Side-chain swaps in a nanobody directed at a HEPN domain protein

The target was a HEPN domain-containing protein from Pseudomonadota, with the sequence: MADLEHASSLLRMAHKDFNALVGMQGNSLFVDEIFGFHVQQAVEKALKAWLCICGGDGYPMTHELARLFTLLENQGEEVEPFWSLVQYTMFAVQARYEEGVADMDEPIDRAAEIRNVLTLLTCVEKLMVSKPLA

The starting binder was a nanobody of 118 residues: QVQLVETGGGLVQPGGSLKLSCAASGSISDDASVGWYRQAPGKQRELVATMFVNGEIVSEDSVKGRFTISRDNAKNTVYLQMNSLKPEDTAVYYCNAIYPDVFVEDYWGQGTQVTVSS

Backbone model:
């Protein structure tokens, strides 16, 4: 049974992370470790909301995006367009403790990732609106 | 395929106003996110404002309180009301719509130039 109230709460929180990404878009005072953290947070919340919409027994308490993607695939959901966002898992834990642990050779393309997160949020929001109340 | 055409740009003095329009050749469904982006010379294209499916609006901090995104689905049109314009708002403005079922293809118009100058 879908838990649309919990999904809605997760999406509202993901929107706050998205707002932070937009605020950092052109501001080099925010290092990529902080930007990447909010990408990871937005994506994690969106995928958890997606799992709530699918009506399973909930989701694991994890920051590993690959686990959440795999759970969605196991339920028949089309997540392939978003798989590149898995790379942001490392920002949830290691970036908070070690400078440079994010270990990307190049700066984050912030405009591209804002669009990727926006696309994911748009898809999950459509699923919310399309589901009948249980 | 959906085509997006931006109009309403032009030359305006600082403190002036413009209203940009974005007409879609196809239906803009209620479940699409719509947005405006801008690109100044030598810079990356940046999100200016977007409206989510649920009606929530996110805007870049520098335009908050000055720019308002809206949509009229009956006319397949998205708007950007731009008030209190500043020289740093000078850019080409692009409309975008993200359709959940067609997100693998990006639909961008050619843009409309906004120039804010004395």
């Amino acid at each position: 049974m879908a838990d649309l109230e919990h999904a809605s709460s997760l999406l509202r929180m993901a929107h706050k992370d998205f707002n932070a990404l937009v605020g950092m878009q052109g501001n080099s005072l925010f290092v990529d470790e902080i930007f990447g953290f909010h990408v990871q947070q937005a994506v994690e919340k969106a995928l958890k909301a997606w799992l709530c919409i699918c009506g399973g027994d909930g989701y694991p308490m994890t920051h590993e995006l690959a686990r959440l993607f795999t759970l969605l695939e196991n339920q028949g959901e089309e997540v392939e367009p978003f798989w590149s966002l898995v790379q942001y898992t490392m920002f949830a834990v290691q970036a908070r403790y070690e400078e440079g642990v994010a270990d990307m050779d190049e700066p984050i393309d912030r405009a591209a990732e804002i669009r990727n997160v926006l696309t994911l949020l748009t898809c999950v929001e459509k699923l919310m609106v399309s589901k009948p109340l249980a | 395929q959906v085509q997006l055409v931006e109009t309403g740009g032009g030359l305006v003095q600082p403190g002036g106003s413009l209203k940009l329009s974005c007409a879609a050749s196809g239906s803009i469904s209620d479940d699409a996110s719509v947005g405006w982006y801008r690109q100044a010379p030598g810079k990356q294209r940046e999100l200016v404002a977007t409206m989510f499916v649920n009606g929530e609006i996110v805007s870049e901090d520098s335009v908050k309180g000055r720019f308002t995104i809206s949509r009229d689905n009956a006319k397949n049109t998205v708007y950007l009301q731009m008030n209190s314009l500043k020289p740093e708002d000078t850019a080409v403005y692009y409309c975008n719509a993200i359709y959940p079922d067609v997100f693998v293809e990006d639909y961008w118009g050619q843009g409309t130039q906004v120039t804010v100058s004395s």

The site was largely helical and drew on two stretches of the target, from His15 to Gln25 and from Arg115 to Lys126. Its hydrophobic residues, including Phe18, Val22, Leu118 and Leu121, lay alongside polar Thr122 and charged Arg115, Glu125 and Lys126. Numbering ran sequentially along each chain and followed no antibody convention. All structures and effects on binding were computed, and none was measured by experiment. Each candidate was made from, and compared with, the best design up to that point, called the baseline.

The likely effect of the first swap, V104I in CDR3, was that binding became neither stronger nor weaker. Neither valine nor isoleucine kept a stable contact with the target, so the extra carbon apparently had little to act on. The starting design remained the baseline.

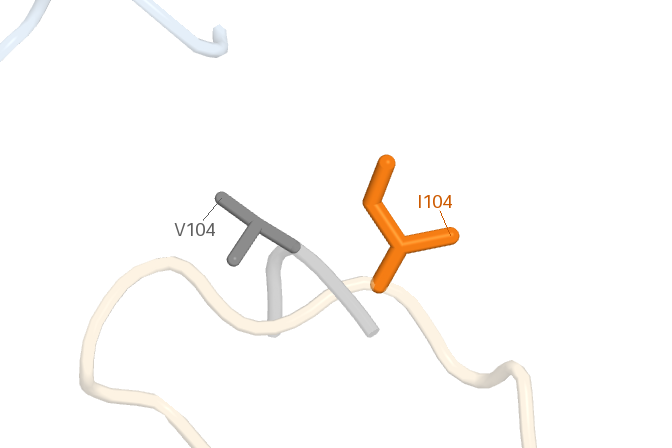
The V104I swap, with the old side chain in gray and the new in orange; target residues, blue in other close-ups, were too distant to be drawn. Dashes in these pictures mark polar contacts in a single prediction; only those that persist from model to model count as bonds in the text.

D106W, also in CDR3, presumably made the binder far inferior to the baseline. Binder Asp106 had formed a salt bridge with target Arg115, whereas the tryptophan variant could not be placed reliably on the target. Trading a complementary charge for a bulky neutral ring was a plausible cause.

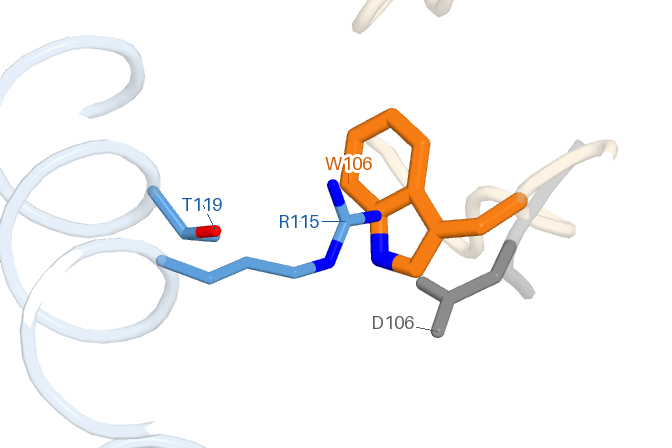
D106W laid onto the baseline pose, beside target Arg115 and Thr119.

Swapping in E56G/I98L, in CDR2 and CDR3, was predicted to leave the nanobody a much weaker binder. Its Glu56 had hydrogen-bonded to and rested against target His15, and its Ile98 had lain against target Leu118, Thr119 and Thr122. The candidate had no dependable binding arrangement. Glycine removed a side chain and leucine moved a branch point, but their effects could not be separated.

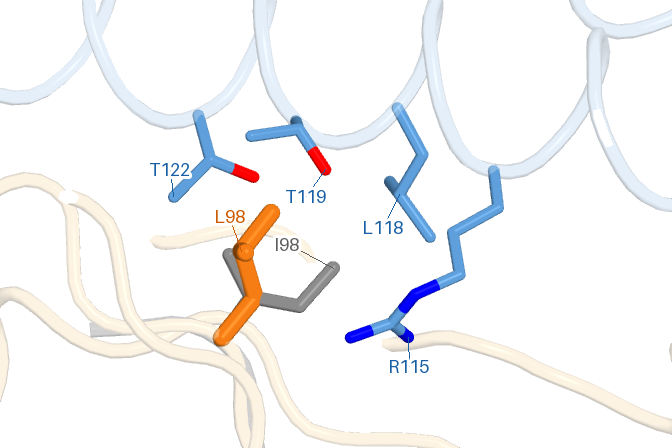
The I98L swap of E56G/I98L laid onto the baseline pose, with target Arg115, Leu118, Thr119 and Thr122.

Modelled binding by the CDR1 variant S33G trailed that of the baseline by a wide margin. Binder Ser33 had sat against target Thr122 and hydrogen-bonded to it; with glycine, the position of the nanobody became uncertain. The loss of a small polar partner for the threonine, or added backbone flexibility, may have been responsible.

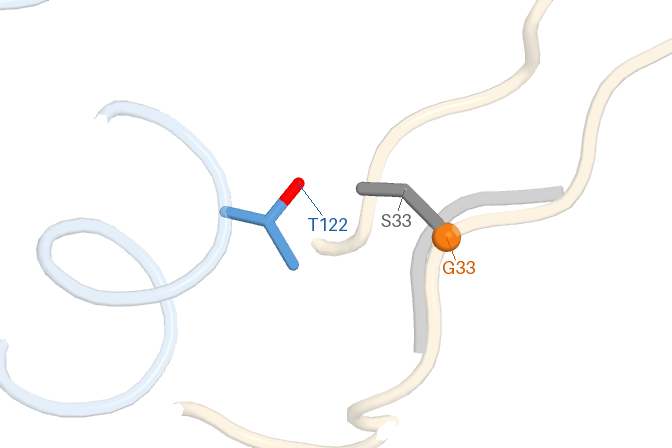
S33G laid onto the baseline pose, next to target Thr122.

Against the baseline, P100R in CDR3 likely lost heavily on binding. Binder Pro100 had nestled against target Thr122, Cys123 and Lys126, and no trustworthy complex emerged with arginine. A long cationic chain was perhaps ill suited to a spot beside a lysine, and the loop also gave up the rigidity of proline.

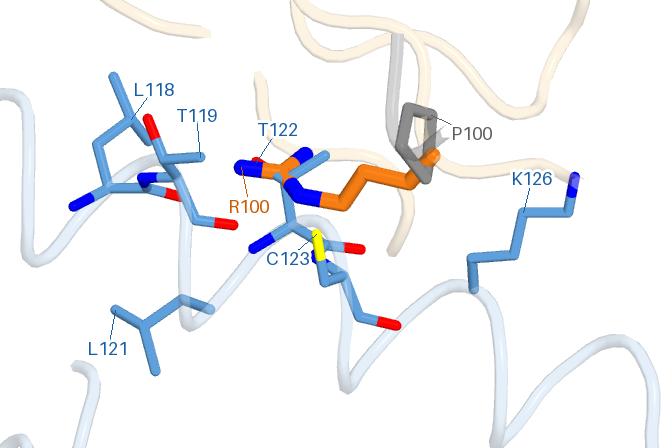
P100R laid onto the baseline pose, among target residues including Thr122, Cys123 and Lys126.

The expected effect of E56Y in CDR2 was stronger binding. Tyrosine kept the packing against target His15 but not the hydrogen bond that glutamate had made, while binder Pro100 gained a backbone hydrogen bond to target Lys126. An uncharged side chain may have suited this spot better, although the gain could also have come from the adjustment in CDR3. This candidate became the baseline.

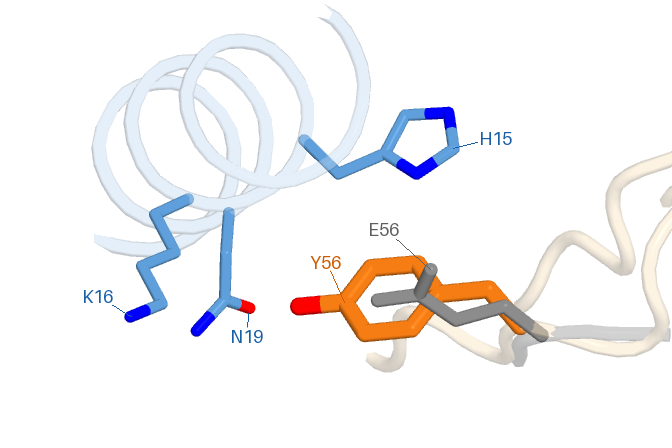
E56Y with target His15, Lys16 and Asn19.

V53I, in the same loop, presumably made the binder superior to the new baseline. In that design, binder Val53 had only grazed target Glu125. Isoleucine packed against target Thr122 and Lys126 and made a backbone hydrogen bond to Glu125, although the bond from binder Pro100 to Lys126 disappeared. The slightly longer side chain seemed to reach helix surface that valine had missed. V53I was carried forward with E56Y.

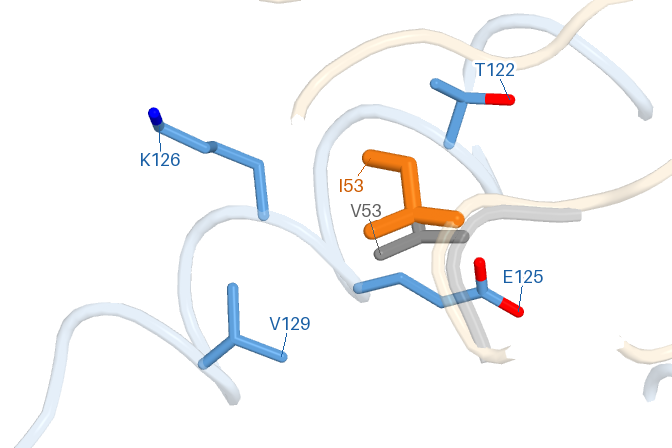
V53I with target Thr122, Glu125, Lys126 and Val129.

Introducing F52Y in CDR2 was computed to leave a far weaker binder. Binder Phe52 had bridged the two stretches of the site, touching target His15, Phe18, Leu118, Leu121 and Glu125. With tyrosine, no reliable placement was found. The added hydroxyl probably lacked either room or a hydrogen-bonding partner in these largely hydrophobic surroundings.

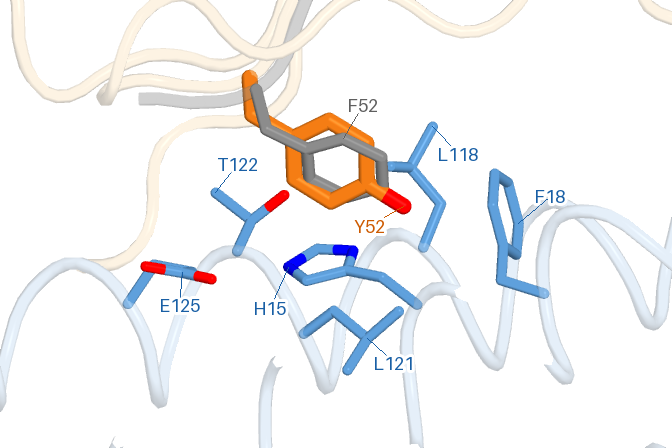
F52Y with target His15, Phe18, Leu118, Leu121, Thr122 and Glu125.

Predicted binding by the F52V variant fell behind that of the baseline. Of the target residues that phenylalanine had touched, valine reached only His15. Binder Thr50 settled against target Leu118, and binder Ile53 exchanged its backbone hydrogen bond to target Glu125 for packing. Valine, though hydrophobic, appeared too short to fill the space left by the ring.

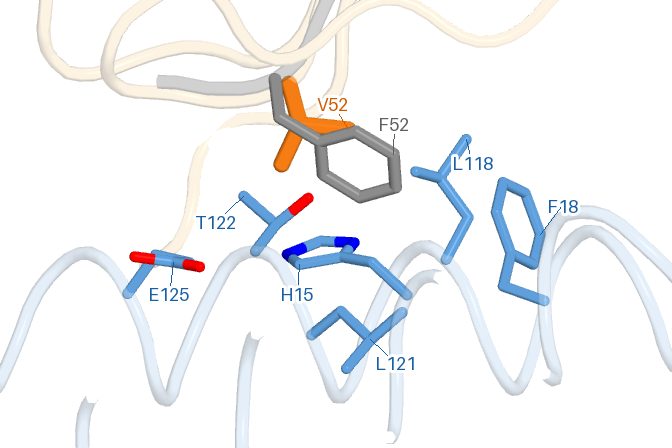
F52V with target His15, Phe18, Leu118, Leu121, Thr122 and Glu125.

Set against the baseline, Y56T likely tied on binding. Threonine lay against target His15 as tyrosine had, and binder Thr50 picked up contact with target Leu118. The tie suggested that the earlier gain at binder position 56 had not depended on an aromatic ring, and that a smaller neutral residue could serve. Tyr56 was retained.

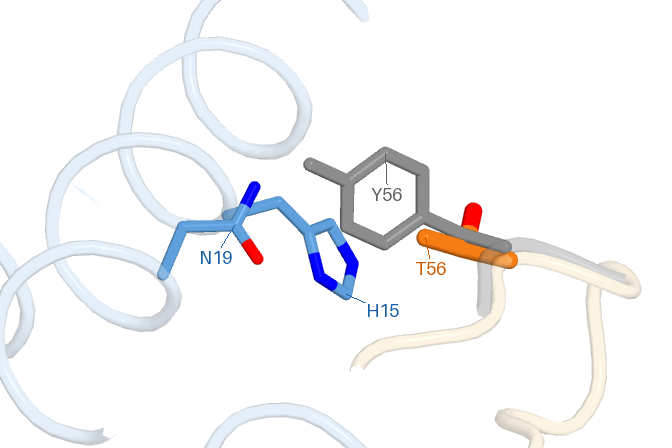
Y56T with target His15 and Asn19.

The likely effect of T50N/N54S, both in CDR2, was that binding grew stronger. In the baseline, binder Thr50 had merely brushed target Phe18 and Leu118, and binder Asn54 had scarcely reached target His15 and Glu125. Asn50 now packed against Leu118, which binder Ile98 ceased to do. Ser54 lay against Glu125 and hydrogen-bonded to it through both backbone and side chain. A short hydroxyl donor was a natural match for the carboxylate, but neither swap was tested alone, so the credit belonged to the pair. Both entered the baseline.

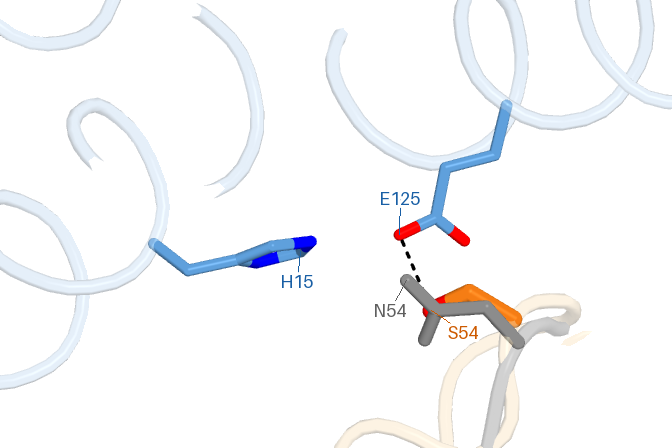
The N54S swap of T50N/N54S, with target His15 and Glu125.

F52Y, tried on this updated baseline, presumably made the binder far inferior. This time the contacts could be read: tyrosine still touched target His15, Leu118, Leu121 and Glu125, but no longer Phe18. Binder Ile53 also lost its packing against target Thr122, while binder Ile98 regained target Leu118. These modest shifts did not fully explain so large a drop, though they were consistent with a ring nudged out of position by its hydroxyl.

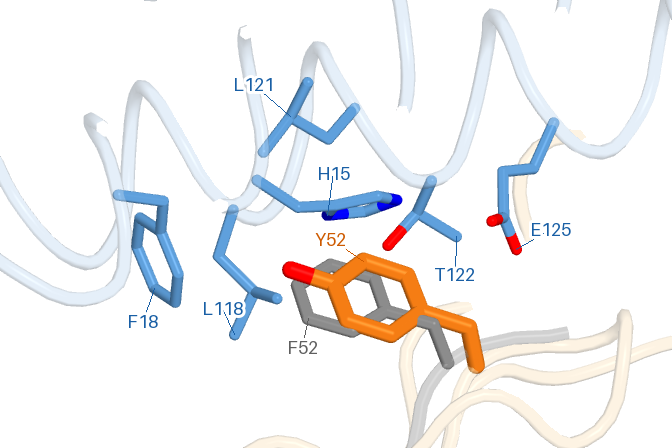
F52Y in the design carrying T50N/N54S, with target His15, Phe18, Leu118, Leu121, Thr122 and Glu125.

Swapping in S33V/N96Y, in CDR1 and CDR3, was expected to weaken binding greatly. Binder Ser33 had hydrogen-bonded to target Thr122 and binder Asn96 to target Arg115, and the candidate yielded no convincing complex. Valine offered no hydroxyl, and tyrosine was much bulkier than the amide it replaced, so either or both could have disturbed the fit.

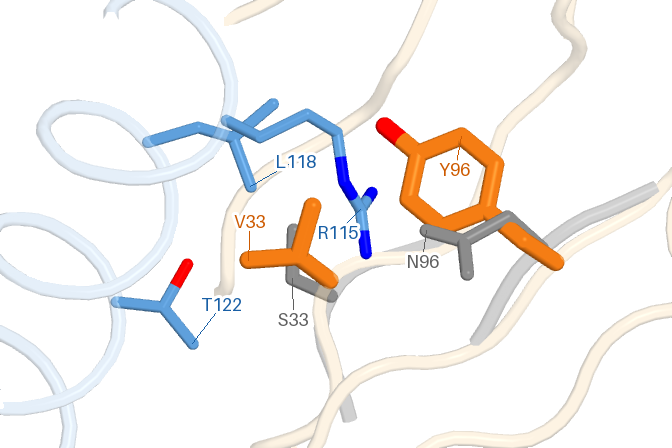
S33V/N96Y laid onto the baseline pose, with target Arg115, Leu118 and Thr122.

Computed binding by the CDR2 variant S54P/Y56R trailed that of the baseline. Proline held no lasting contact, giving up the hydrogen bonds and packing that serine had made with target Glu125. Arginine stayed against target His15 and formed a salt bridge with Glu125, but lacked the hydrogen bond to target Asn19 that Tyr56 made in this baseline. Binder Phe52 lost its packing against Glu125 and binder Ile53 its backbone bond to it, while binder Glu60 gained contact with target Val22. The new salt bridge apparently did not offset these losses, although neither swap could be blamed alone.

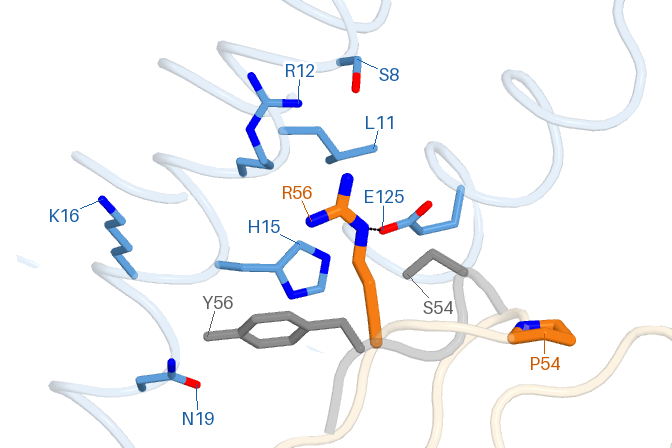
S54P/Y56R with target residues including His15, Asn19 and Glu125.

Against the baseline, S33I/S54G, in CDR1 and CDR2, likely lost on binding by a large margin. Binder Ser33 and Ser54 had touched and hydrogen-bonded to target Thr122 and Glu125, respectively, and without them the nanobody had no well-defined placement. The result agreed with the other candidates that replaced Ser33, but the loss of the Ser54 hydroxyl may also have contributed.

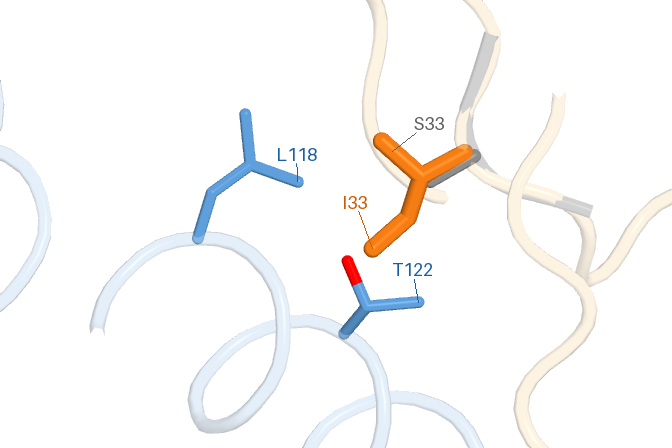
The S33I swap of S33I/S54G laid onto the baseline pose, with target Leu118 and Thr122.

The best design overall carried T50N/V53I/N54S/E56Y. It was predicted to bind far better than the starting nanobody, and its interface was modelled with confidence. Its sequence was: QVQLVETGGGLVQPGGSLKLSCAASGSISDDASVGWYRQAPGKQRELVANMFISGYIVSEDSVKGRFTISRDNAKNTVYLQMNSLKPEDTAVYYCNAIYPDVFVEDYWGQGTQVTVSS

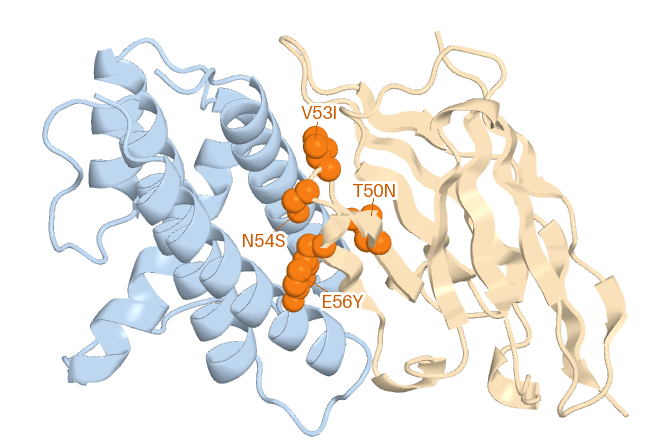
The whole final complex, with the target in pale blue, the binder in pale orange and the side chains of T50N/V53I/N54S/E56Y as orange spheres.

Taken together, the predictions favored a binder whose CDR2, the location of every retained swap, fitted closely across both stretches of the site. They preferred phenylalanine at binder position 52, against target Phe18, Leu118 and Leu121, and isoleucine over valine at 53, reaching target Thr122 and Lys126. Binder Asn50 and Ser54 were favored as a pair, with the serine bonded to target Glu125. At binder position 56, beside target His15, neutral tyrosine and threonine served about equally.

Outside that loop, the predictions favored keeping the binder's small, polar Ser33 against target Thr122, its compact Pro100 against target Cys123 and Lys126, and its acidic Asp106 opposite target Arg115. Binder Asn96 also bonded to Arg115 but was never varied alone. The salt bridge from binder Asp31 to target Lys126 persisted untested, as did the packing of binder Leu47 and Val58 over target Phe18 and Val22. The changes to avoid in the binder, by the same predictions, were a hydroxyl or a shortened side chain at 52, removal of the serine at 33, arginine at 100 and a bulky neutral residue at 106, along with the combinations E56G/I98L and S54P/Y56R.